Biochemist: The target is a bacterial pyridoxamine 5'-phosphate oxidase N-terminal domain-containing protein: MKNICLGAEKIMIERFGKDTVIALATVEGGVPYVRSVNAYYENGAFYIITYALSNKMRQIENNPIVAISGEWFTAHGNGINLGYFKRAENKLIAEKLKNAFAEWIDNGHNDFDDENTIILCVKLTDGLLLSHGNRYEF

The starting design is a 64-residue minibinder: NNYTGEDLKLIAELYVKMEEIFEAVPGFEEKFKKKSRENFKKVVEEGTAKDVLQFVTQLAITLL

The predicted pose of the binder on its target:
Amino acid sequence: MKNICLGAEKIMIERFGKDTVIALATVEGGVPYVRSVNAYYENGAFYIITYALSNKMRQIENNPIVAISGEWFTAHGNGINLGYFKRAENKLIAEKLKNAFAEWIDNGHNDFDDENTIILCVKLTDGLLLSHGNRYEF
Amino acid sequence: NNYTGEDLKLIAELYVKMEEIFEAVPGFEEKFKKKSRENFKKVVEEGTAKDVLQFVTQLAITLL
Repeated sequence: MKNICLGAEKIMIERFGKDTVIALATVEGGVPYVRSVNAYYENGAFYIITYALSNKMRQIENNPIVAISGEWFTAHGNGINLGYFKRAENKLIAEKLKNAFAEWIDNGHNDFDDENTIILCVKLTDGLLLSHGNRYEF
Repeated sequence: NNYTGEDLKLIAELYVKMEEIFEAVPGFEEKFKKKSRENFKKVVEEGTAKDVLQFVTQLAITLL
């Protein structure tokens, strides 16, 4: 993956380093599927809390290549299932997601005692960001 | 909460939509569905109509 330059990274953090709704596209049998997700951007990746048995996770298991669209932003990435939200290896990122999603994370739509509540990491491979008349590619 | 008649109609429709989501996405365990129904009721009792809408919307996003 090409390194995101400092100027683009600052913008990515400003726009997406918080609770942000993005479009996540997956592929199954040559057919694209897309849905909105709440996501948090950090260090070249988007993080999503989702359900292991969901459509997106089944599709990603069979083909990890995904696409993302957000505010003047489009990218490709690889979806990586980081596993159960509360596993020890996820402690640091899970704390960041609790902070980012604090407004709704405890509203009960996820069951954090269910091992099927997982973190999806979309590690970006290439993208295009437009801001203030500038074009950033990585 | 003191819901208006329109809020009560919306909440009833959102409950139906939640059940439709469970049927549209196979593989969800019955314990997940039961817990979601309990939490829907709790959000209705403790929150607003907007909170109930957000709950169902986010549940749907989780499933897709």

Where does it sit?

Structural biologist: Against target strands and loops, including Arg35 to Asn38, Ile49 to Ser54 with the adjoining helix, and much of Glu103 to Thr117. All structures and outcomes here are computed, not measured.

Biochemist: In the first step, is binding gained or reduced with Phe32→Asp? This binder phenylalanine, in helix 2, rests against target Tyr51.

Structural biologist: Neither; predicted binding is about unchanged, so Phe32 stays. The aspartate hydrogen-bonds to Tyr51 but approaches the target's negative Asp114, and those effects may cancel.

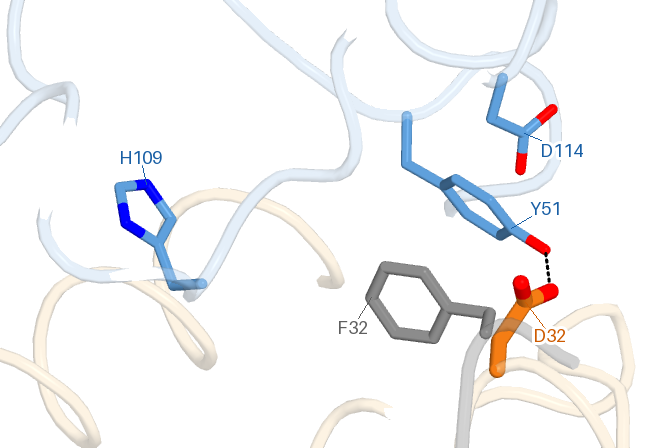
Phe32→Asp beside target Tyr51, His109 and Asp114, with the old side chain gray, the new one orange and target residues blue. Here and below, any dashes link polar atoms that lie close in one sampled model; the text counts only contacts that most of the models share.

Biochemist: Binder Lys35, in helix 2, forms a salt bridge with target Asp111. Tell me whether Lys35→Asn affects binding.

Structural biologist: It isn't predicted to, and Lys35 remains. The variant can't be placed reliably, so its contacts offer no explanation.

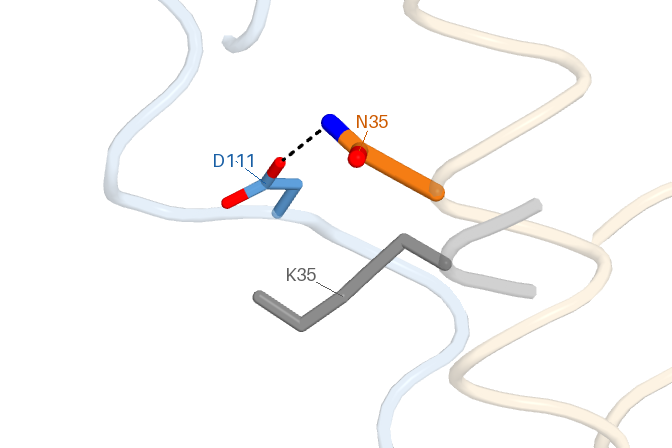
Lys35→Asn near target Asp111.

Biochemist: In helix 3, binder Gln58 touches target Trp104 and His109 and hydrogen-bonds to Asn107. Does Gln58→His raise, lower or preserve binding?

Structural biologist: Preserves it, by prediction, and Gln58 stays. Histidine makes the same contacts, probably because it too offers a flat, polar group.

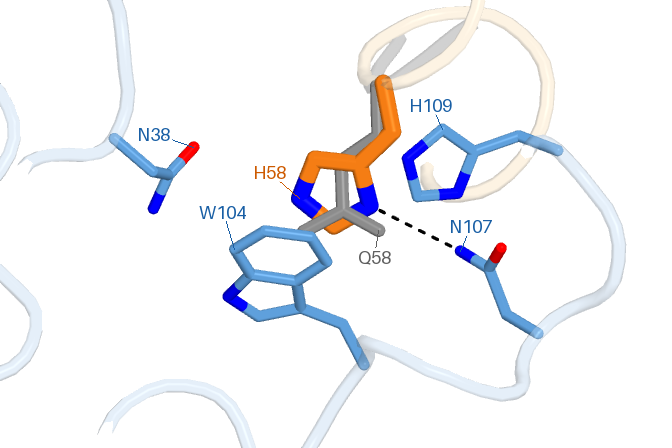
Gln58→His among target Asn38, Trp104, Asn107 and His109.

Biochemist: Binder Asn39, in helix 2, touches target Gly108 and hydrogen-bonds to its backbone. Would Asn39→Ser be expected to raise or lower binding?

Structural biologist: Neither; expected binding is similar, so Asn39 stays. Serine keeps both contacts, suggesting that a smaller polar group suffices.

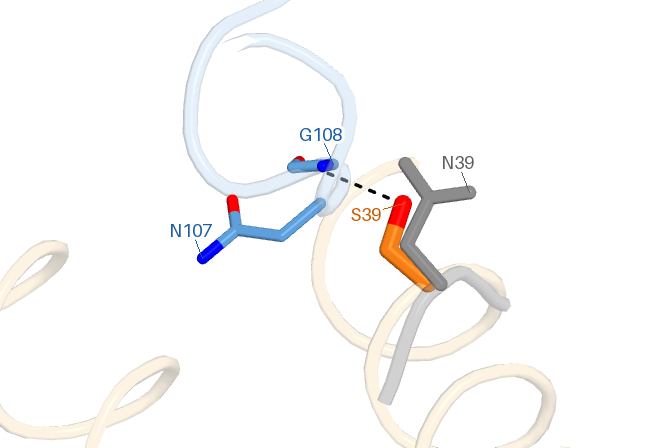
Asn39→Ser beside target Asn107 and Gly108.

Biochemist: Phe28, in the binder's loop between helices 1 and 2, leans on target Tyr51. Is binding gained or reduced with Phe28→Tyr?

Structural biologist: Neither, in the model, and Phe28 remains. Tyrosine finds no lasting contact, and binder Leu59 leaves target His109. Those contacts may contribute little here.

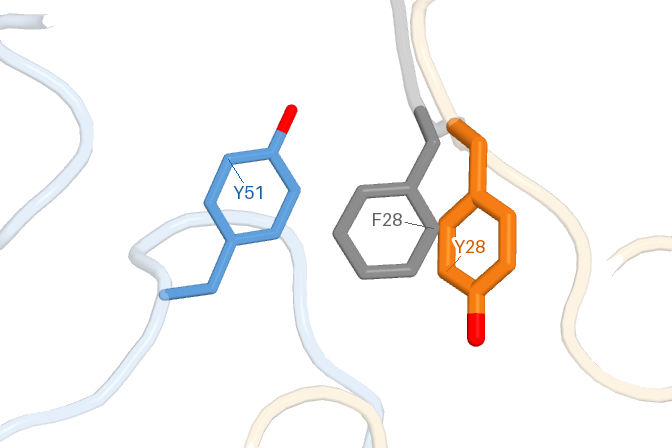
Phe28→Tyr near target Tyr51.

Biochemist: Binder Thr62, in helix 3, touches target Thr50 and Tyr51, and its backbone hydrogen-bonds to Thr50 and Lys56. Does Thr62→Phe affect binding?

Structural biologist: It seems to: predicted binding improves, and this becomes the working design, on which further mutations are made. Phenylalanine keeps those contacts, reaches target Ile49, His109, Asn110 and Thr117, and adds a backbone hydrogen bond with Tyr51. The ring probably fills space that threonine leaves empty. Elsewhere, binder Ala24 bonds to target Asn55, and binder Gln54 meets target Trp104.

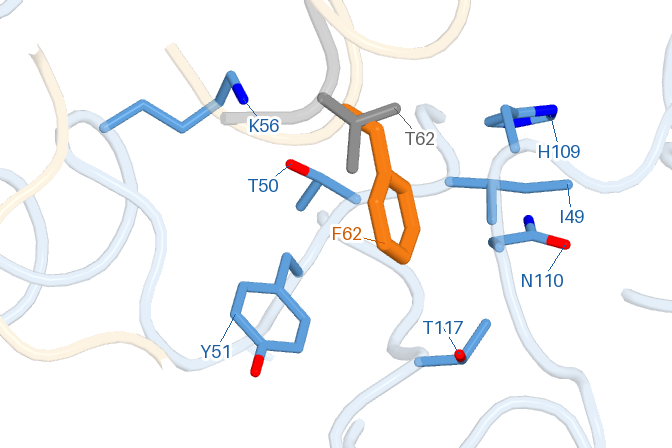
Thr62→Phe among target Ile49, Thr50, Tyr51, His109, Asn110 and Thr117.

Biochemist: Next door, binder Leu63 touches target Tyr51 and shares a backbone hydrogen bond with Asn55. Does Leu63→Val raise, lower or preserve binding?

Structural biologist: Preserves it, as computed; Leu63 stays. Valine still touches Tyr51, but the Asn55 bond goes, as does one between binder Leu64 and target Lys56. These terminal bonds appear dispensable.

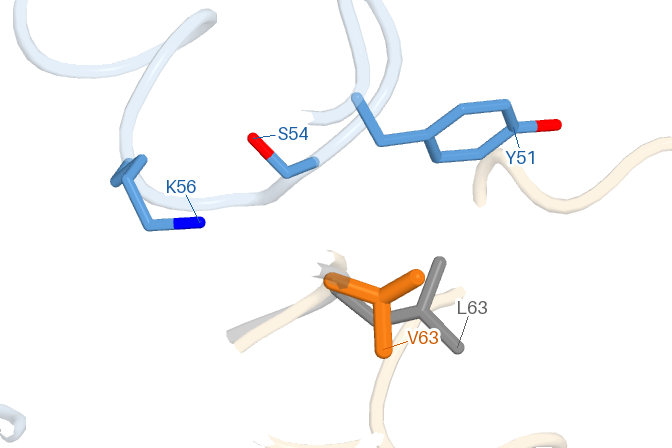
Leu63→Val near target Tyr51, Ser54 and Lys56.

Biochemist: Binder Gln58 now hydrogen-bonds to target Asn38 while touching Trp104 and His109. Relative to the working design, would Gln58→Tyr raise or lower binding?

Structural biologist: Neither is predicted, so Gln58 remains. Tyrosine loses the bond but keeps both packing partners, which may matter more.

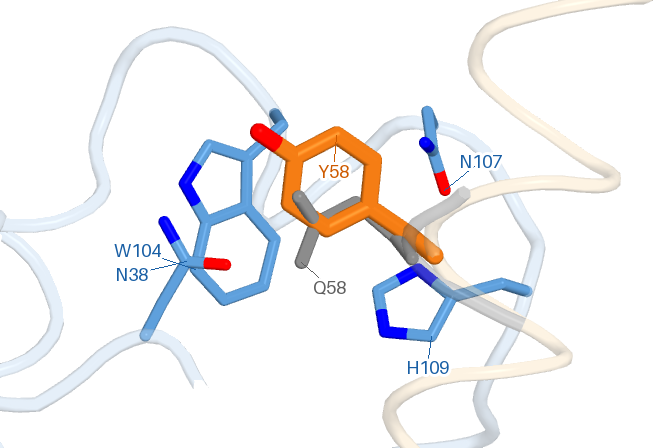
Gln58→Tyr among target Asn38, Trp104, Asn107 and His109.

Biochemist: Is binding gained or reduced with Phe62→Ala? That binder ring contacts target Tyr51, His109 and their neighbors.

Structural biologist: Greatly reduced, by prediction, so Phe62 stays. The variant's placement is uncertain, but a methyl group presumably cannot fill the ring's space.

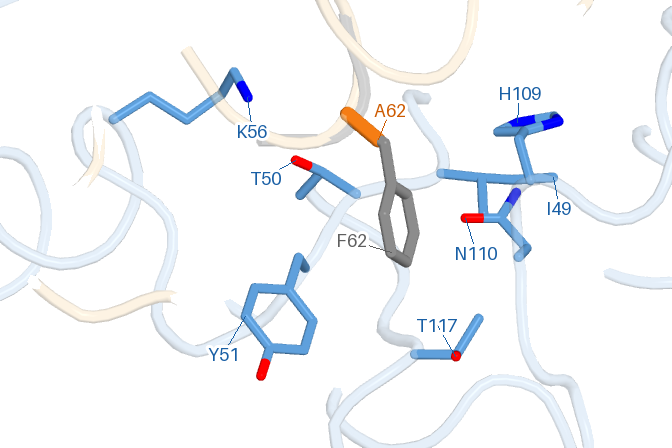
Phe62→Ala among target Ile49, Thr50, Tyr51, His109, Asn110 and Thr117.

Biochemist: Binder Phe32 still rests on target Tyr51. Tell me whether Phe32→Glu affects binding.

Structural biologist: It seems to: modelled binding improves, and Glu32 joins the working design. It lies near target Asp111 and Asp114, where like charges should repel. Binder Glu29 is no longer close to Asp114, but the contacts don't really explain the gain.

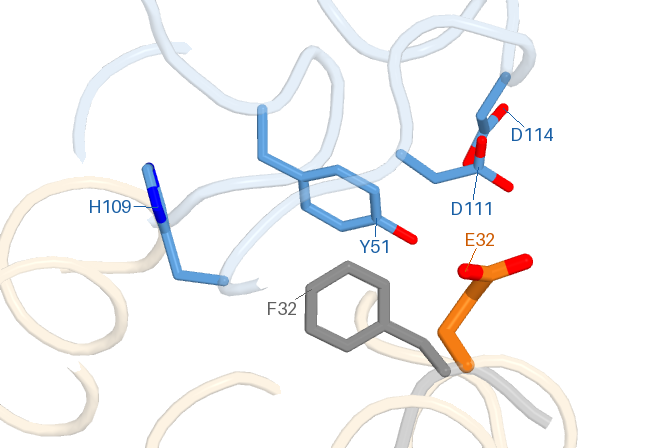
Phe32→Glu near target Tyr51, His109, Asp111 and Asp114.

Biochemist: Binder Phe62 reaches target Ile49 and Thr117, among others. Does Phe62→Tyr raise, lower or preserve binding?

Structural biologist: Preserves it, in the prediction; Phe62 stays. Tyrosine keeps most of the packing and hydrogen-bonds to Thr117, though it loses target Ile49 and Lys56. The shared aromatic ring is probably what counts.

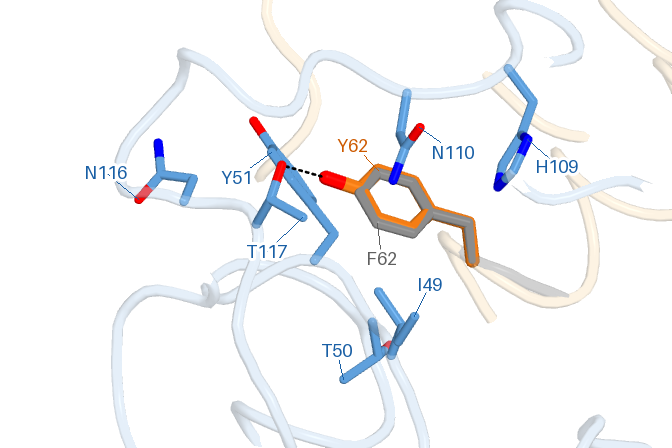
Phe62→Tyr among target Ile49, Tyr51, His109, Asn110 and Thr117.

Biochemist: The backbone of Gly27, in the binder's loop, hydrogen-bonds to target Tyr51. Would Gly27→Arg be expected to raise or lower binding?

Structural biologist: Raise it, by a large predicted margin, and Arg27 is carried forward. It hydrogen-bonds to the backbone of target Leu53 and Ser54 and lies against Leu53 and Arg58, while binder Val25 meets target Asn55. The new bonds and packing probably outweigh any repulsion between the arginines.

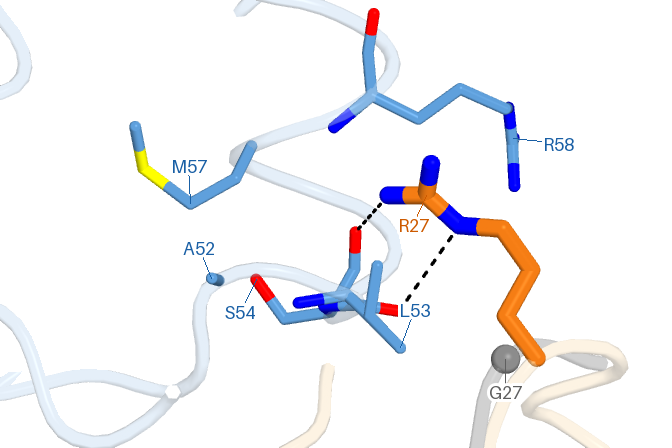
Gly27→Arg beside target Leu53, Ser54 and Arg58.

Biochemist: With that loop valine touching target Asn55, is binding gained or reduced with Val25→Tyr?

Structural biologist: Sharply reduced, as modelled, so Val25 stays. Tyrosine touches target Tyr51, Leu53 and Ser54, bonding to the backbone of the latter two. However, binder Ala24 and Leu63 lose their bonds to target Asn55, and binder Leu64 its bond to target Lys56. The bulky ring may shift how the binder sits.

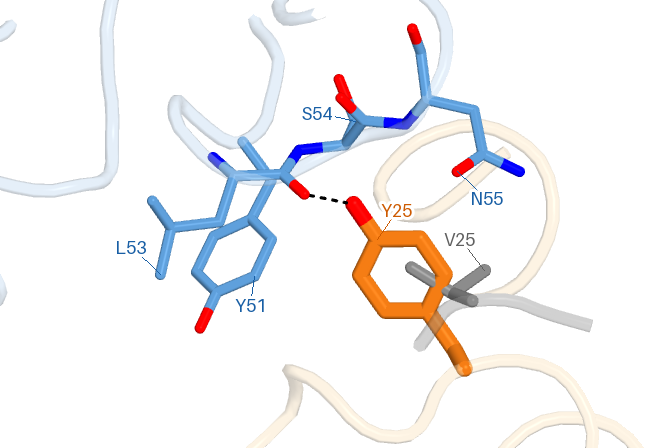
Val25→Tyr among target Tyr51, Leu53, Ser54 and Asn55.

Biochemist: Binder Arg27 bonds to the target backbone at Leu53 and Ser54. Does Arg27→Leu affect binding?

Structural biologist: It seems to: predicted binding weakens, and Arg27 remains. Leucine touches only Leu53. Its side chain cannot donate hydrogen bonds, which likely accounts for the loss.

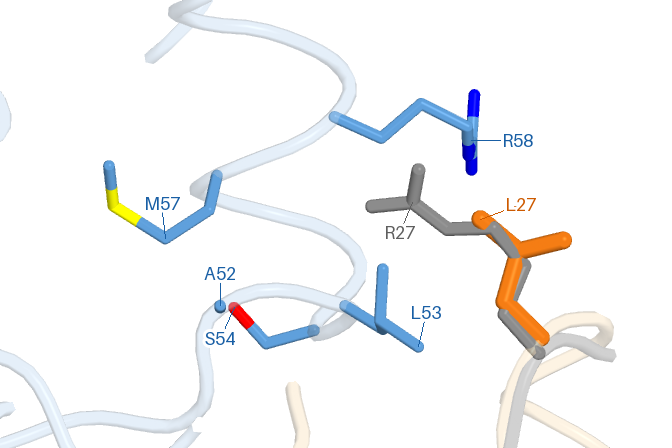
Arg27→Leu beside target Leu53, Ser54 and Arg58.

Biochemist: Binder Ser36, in helix 2, has no consistent target contact. Does Ser36→Ala raise, lower or preserve binding?

Structural biologist: Preserves it, by prediction, so the working design is unchanged. Alanine finds no partner either, probably being too short. Binder Glu29 picks up contacts with target Tyr51 and Leu53 but also nears the negative Asp114.

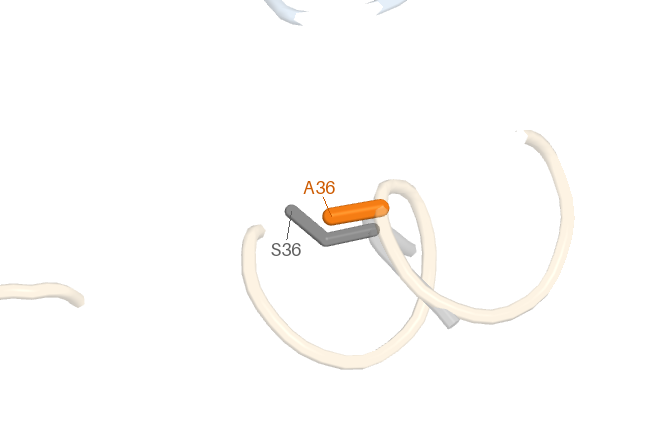
Ser36→Ala, with no target residue close enough to draw.

Biochemist: Binder Phe62 nestles among target Ile49, Tyr51, His109 and their neighbors. Would Phe62→Lys raise or lower binding?

Structural biologist: Lower it greatly, the model says, so Phe62 stays. Lysine keeps only the Tyr51 packing and the backbone bond to target Lys56, and binder Asn39, Gln54 and Phe55 lose contacts too. A flexible, charged chain is probably a poor substitute for a broad ring.

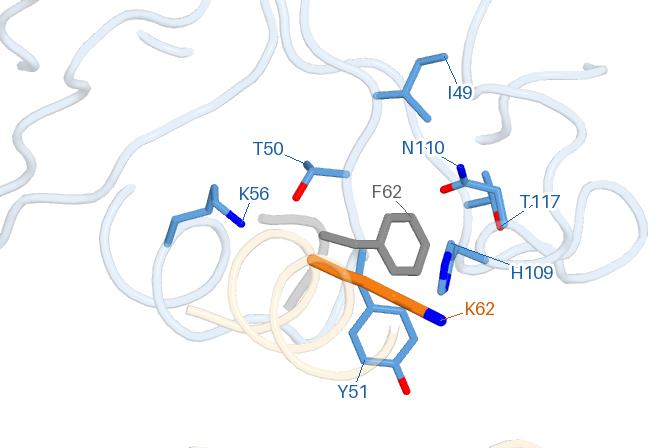
Phe62→Lys among target Ile49, Tyr51, Lys56, His109 and Thr117.

Biochemist: Binder Val43, in helix 2, just grazes target Asn107. Is binding gained or reduced with Val43→Phe?

Structural biologist: Reduced, as computed, and Val43 remains. The ring does settle against Asn107, so the contacts leave the decline unexplained.

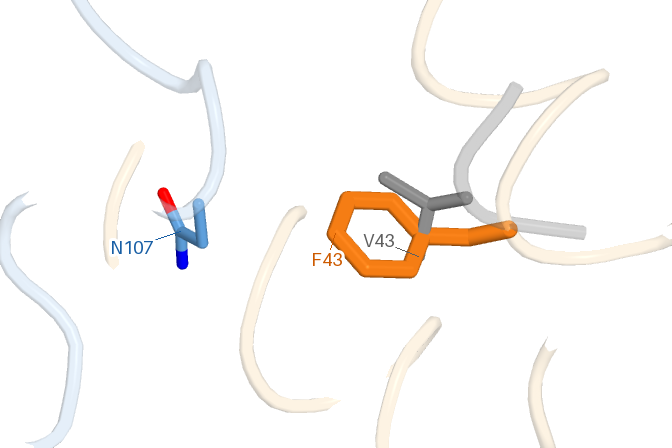
Val43→Phe near target Asn107.

Biochemist: Binder Ser36 still lacks a regular partner. Tell me whether Ser36→Ile affects binding.

Structural biologist: It seems to: predicted binding improves, and Ile36 enters the working design. It touches target His109 and Asn110, probably bridging a gap that serine and alanine cannot. The gain comes although binder Val25 leaves target Asn55, and binder Leu63 and Leu64 lose their backbone bonds to target Asn55 and Lys56.

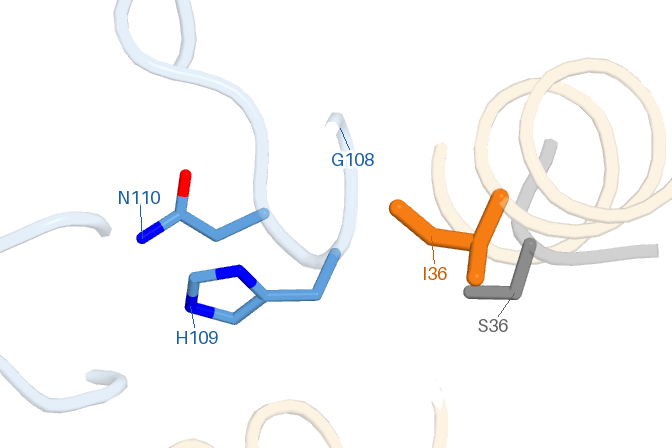
Ser36→Ile beside target Gly108, His109 and Asn110.

Biochemist: Binder Glu32 now lies against target Asp111 and Asp114. Does reverting it, Glu32→Phe, raise, lower or preserve binding?

Structural biologist: Lowers it by a large predicted margin, so Glu32 stays. Phenylalanine regains target Tyr51, and binder Lys35 gains packing against Asp111. Neither explains the drop, though it agrees with the earlier step at this position.

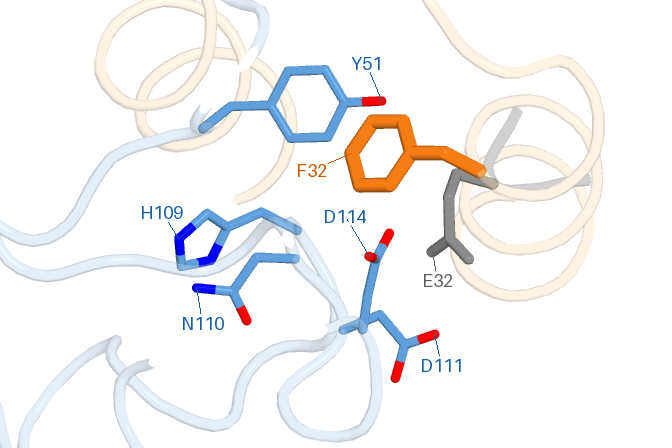
Glu32→Phe near target Tyr51, His109, Asp111 and Asp114.

Biochemist: Which design ranks best overall?

Structural biologist: The one with Gly27→Arg + Phe32→Glu + Ser36→Ile + Thr62→Phe. Its interface is confidently modelled, and it is predicted to bind far better than the start. Its sequence is: NNYTGEDLKLIAELYVKMEEIFEAVPRFEEKEKKKIRENFKKVVEEGTAKDVLQFVTQLAIFLL

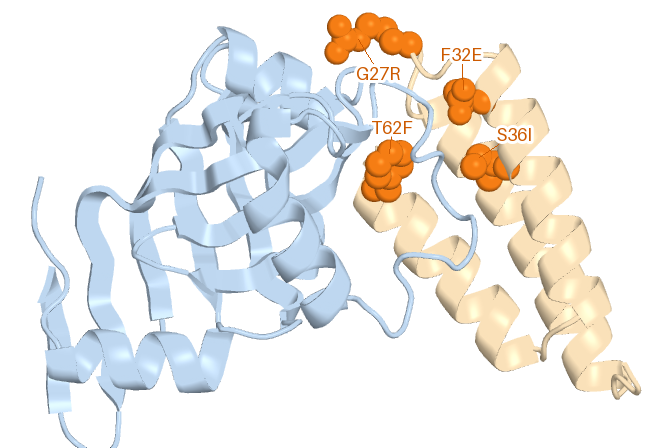
The final complex, with the target pale blue, the binder pale orange and side chains that differ from the start as orange spheres.

Biochemist: What does this target want from a binder?

Structural biologist: The predictions favor an aromatic ring, phenylalanine or tyrosine, at binder position 62, against target Tyr51, His109 and Asn110. They favor arginine at 27 for bonding to the target's Leu53 and Ser54 backbone, and a hydrophobic side chain with isoleucine's reach at 36. At 32 they prefer glutamate to phenylalanine for unclear reasons; aspartate, in an earlier background, only matches phenylalanine.

Around these, binder Phe55, Gln58 and Leu59 cover target His109, and position 58 accepts histidine or tyrosine as well. The substitutions at binder positions 28, 35, 39 and 63 make little predicted difference. The predictions disfavor alanine or lysine at 62, leucine in place of Arg27, tyrosine at 25 and phenylalanine at 43. Those last two rings both make new contacts, so touching more of the target does not by itself improve predicted binding.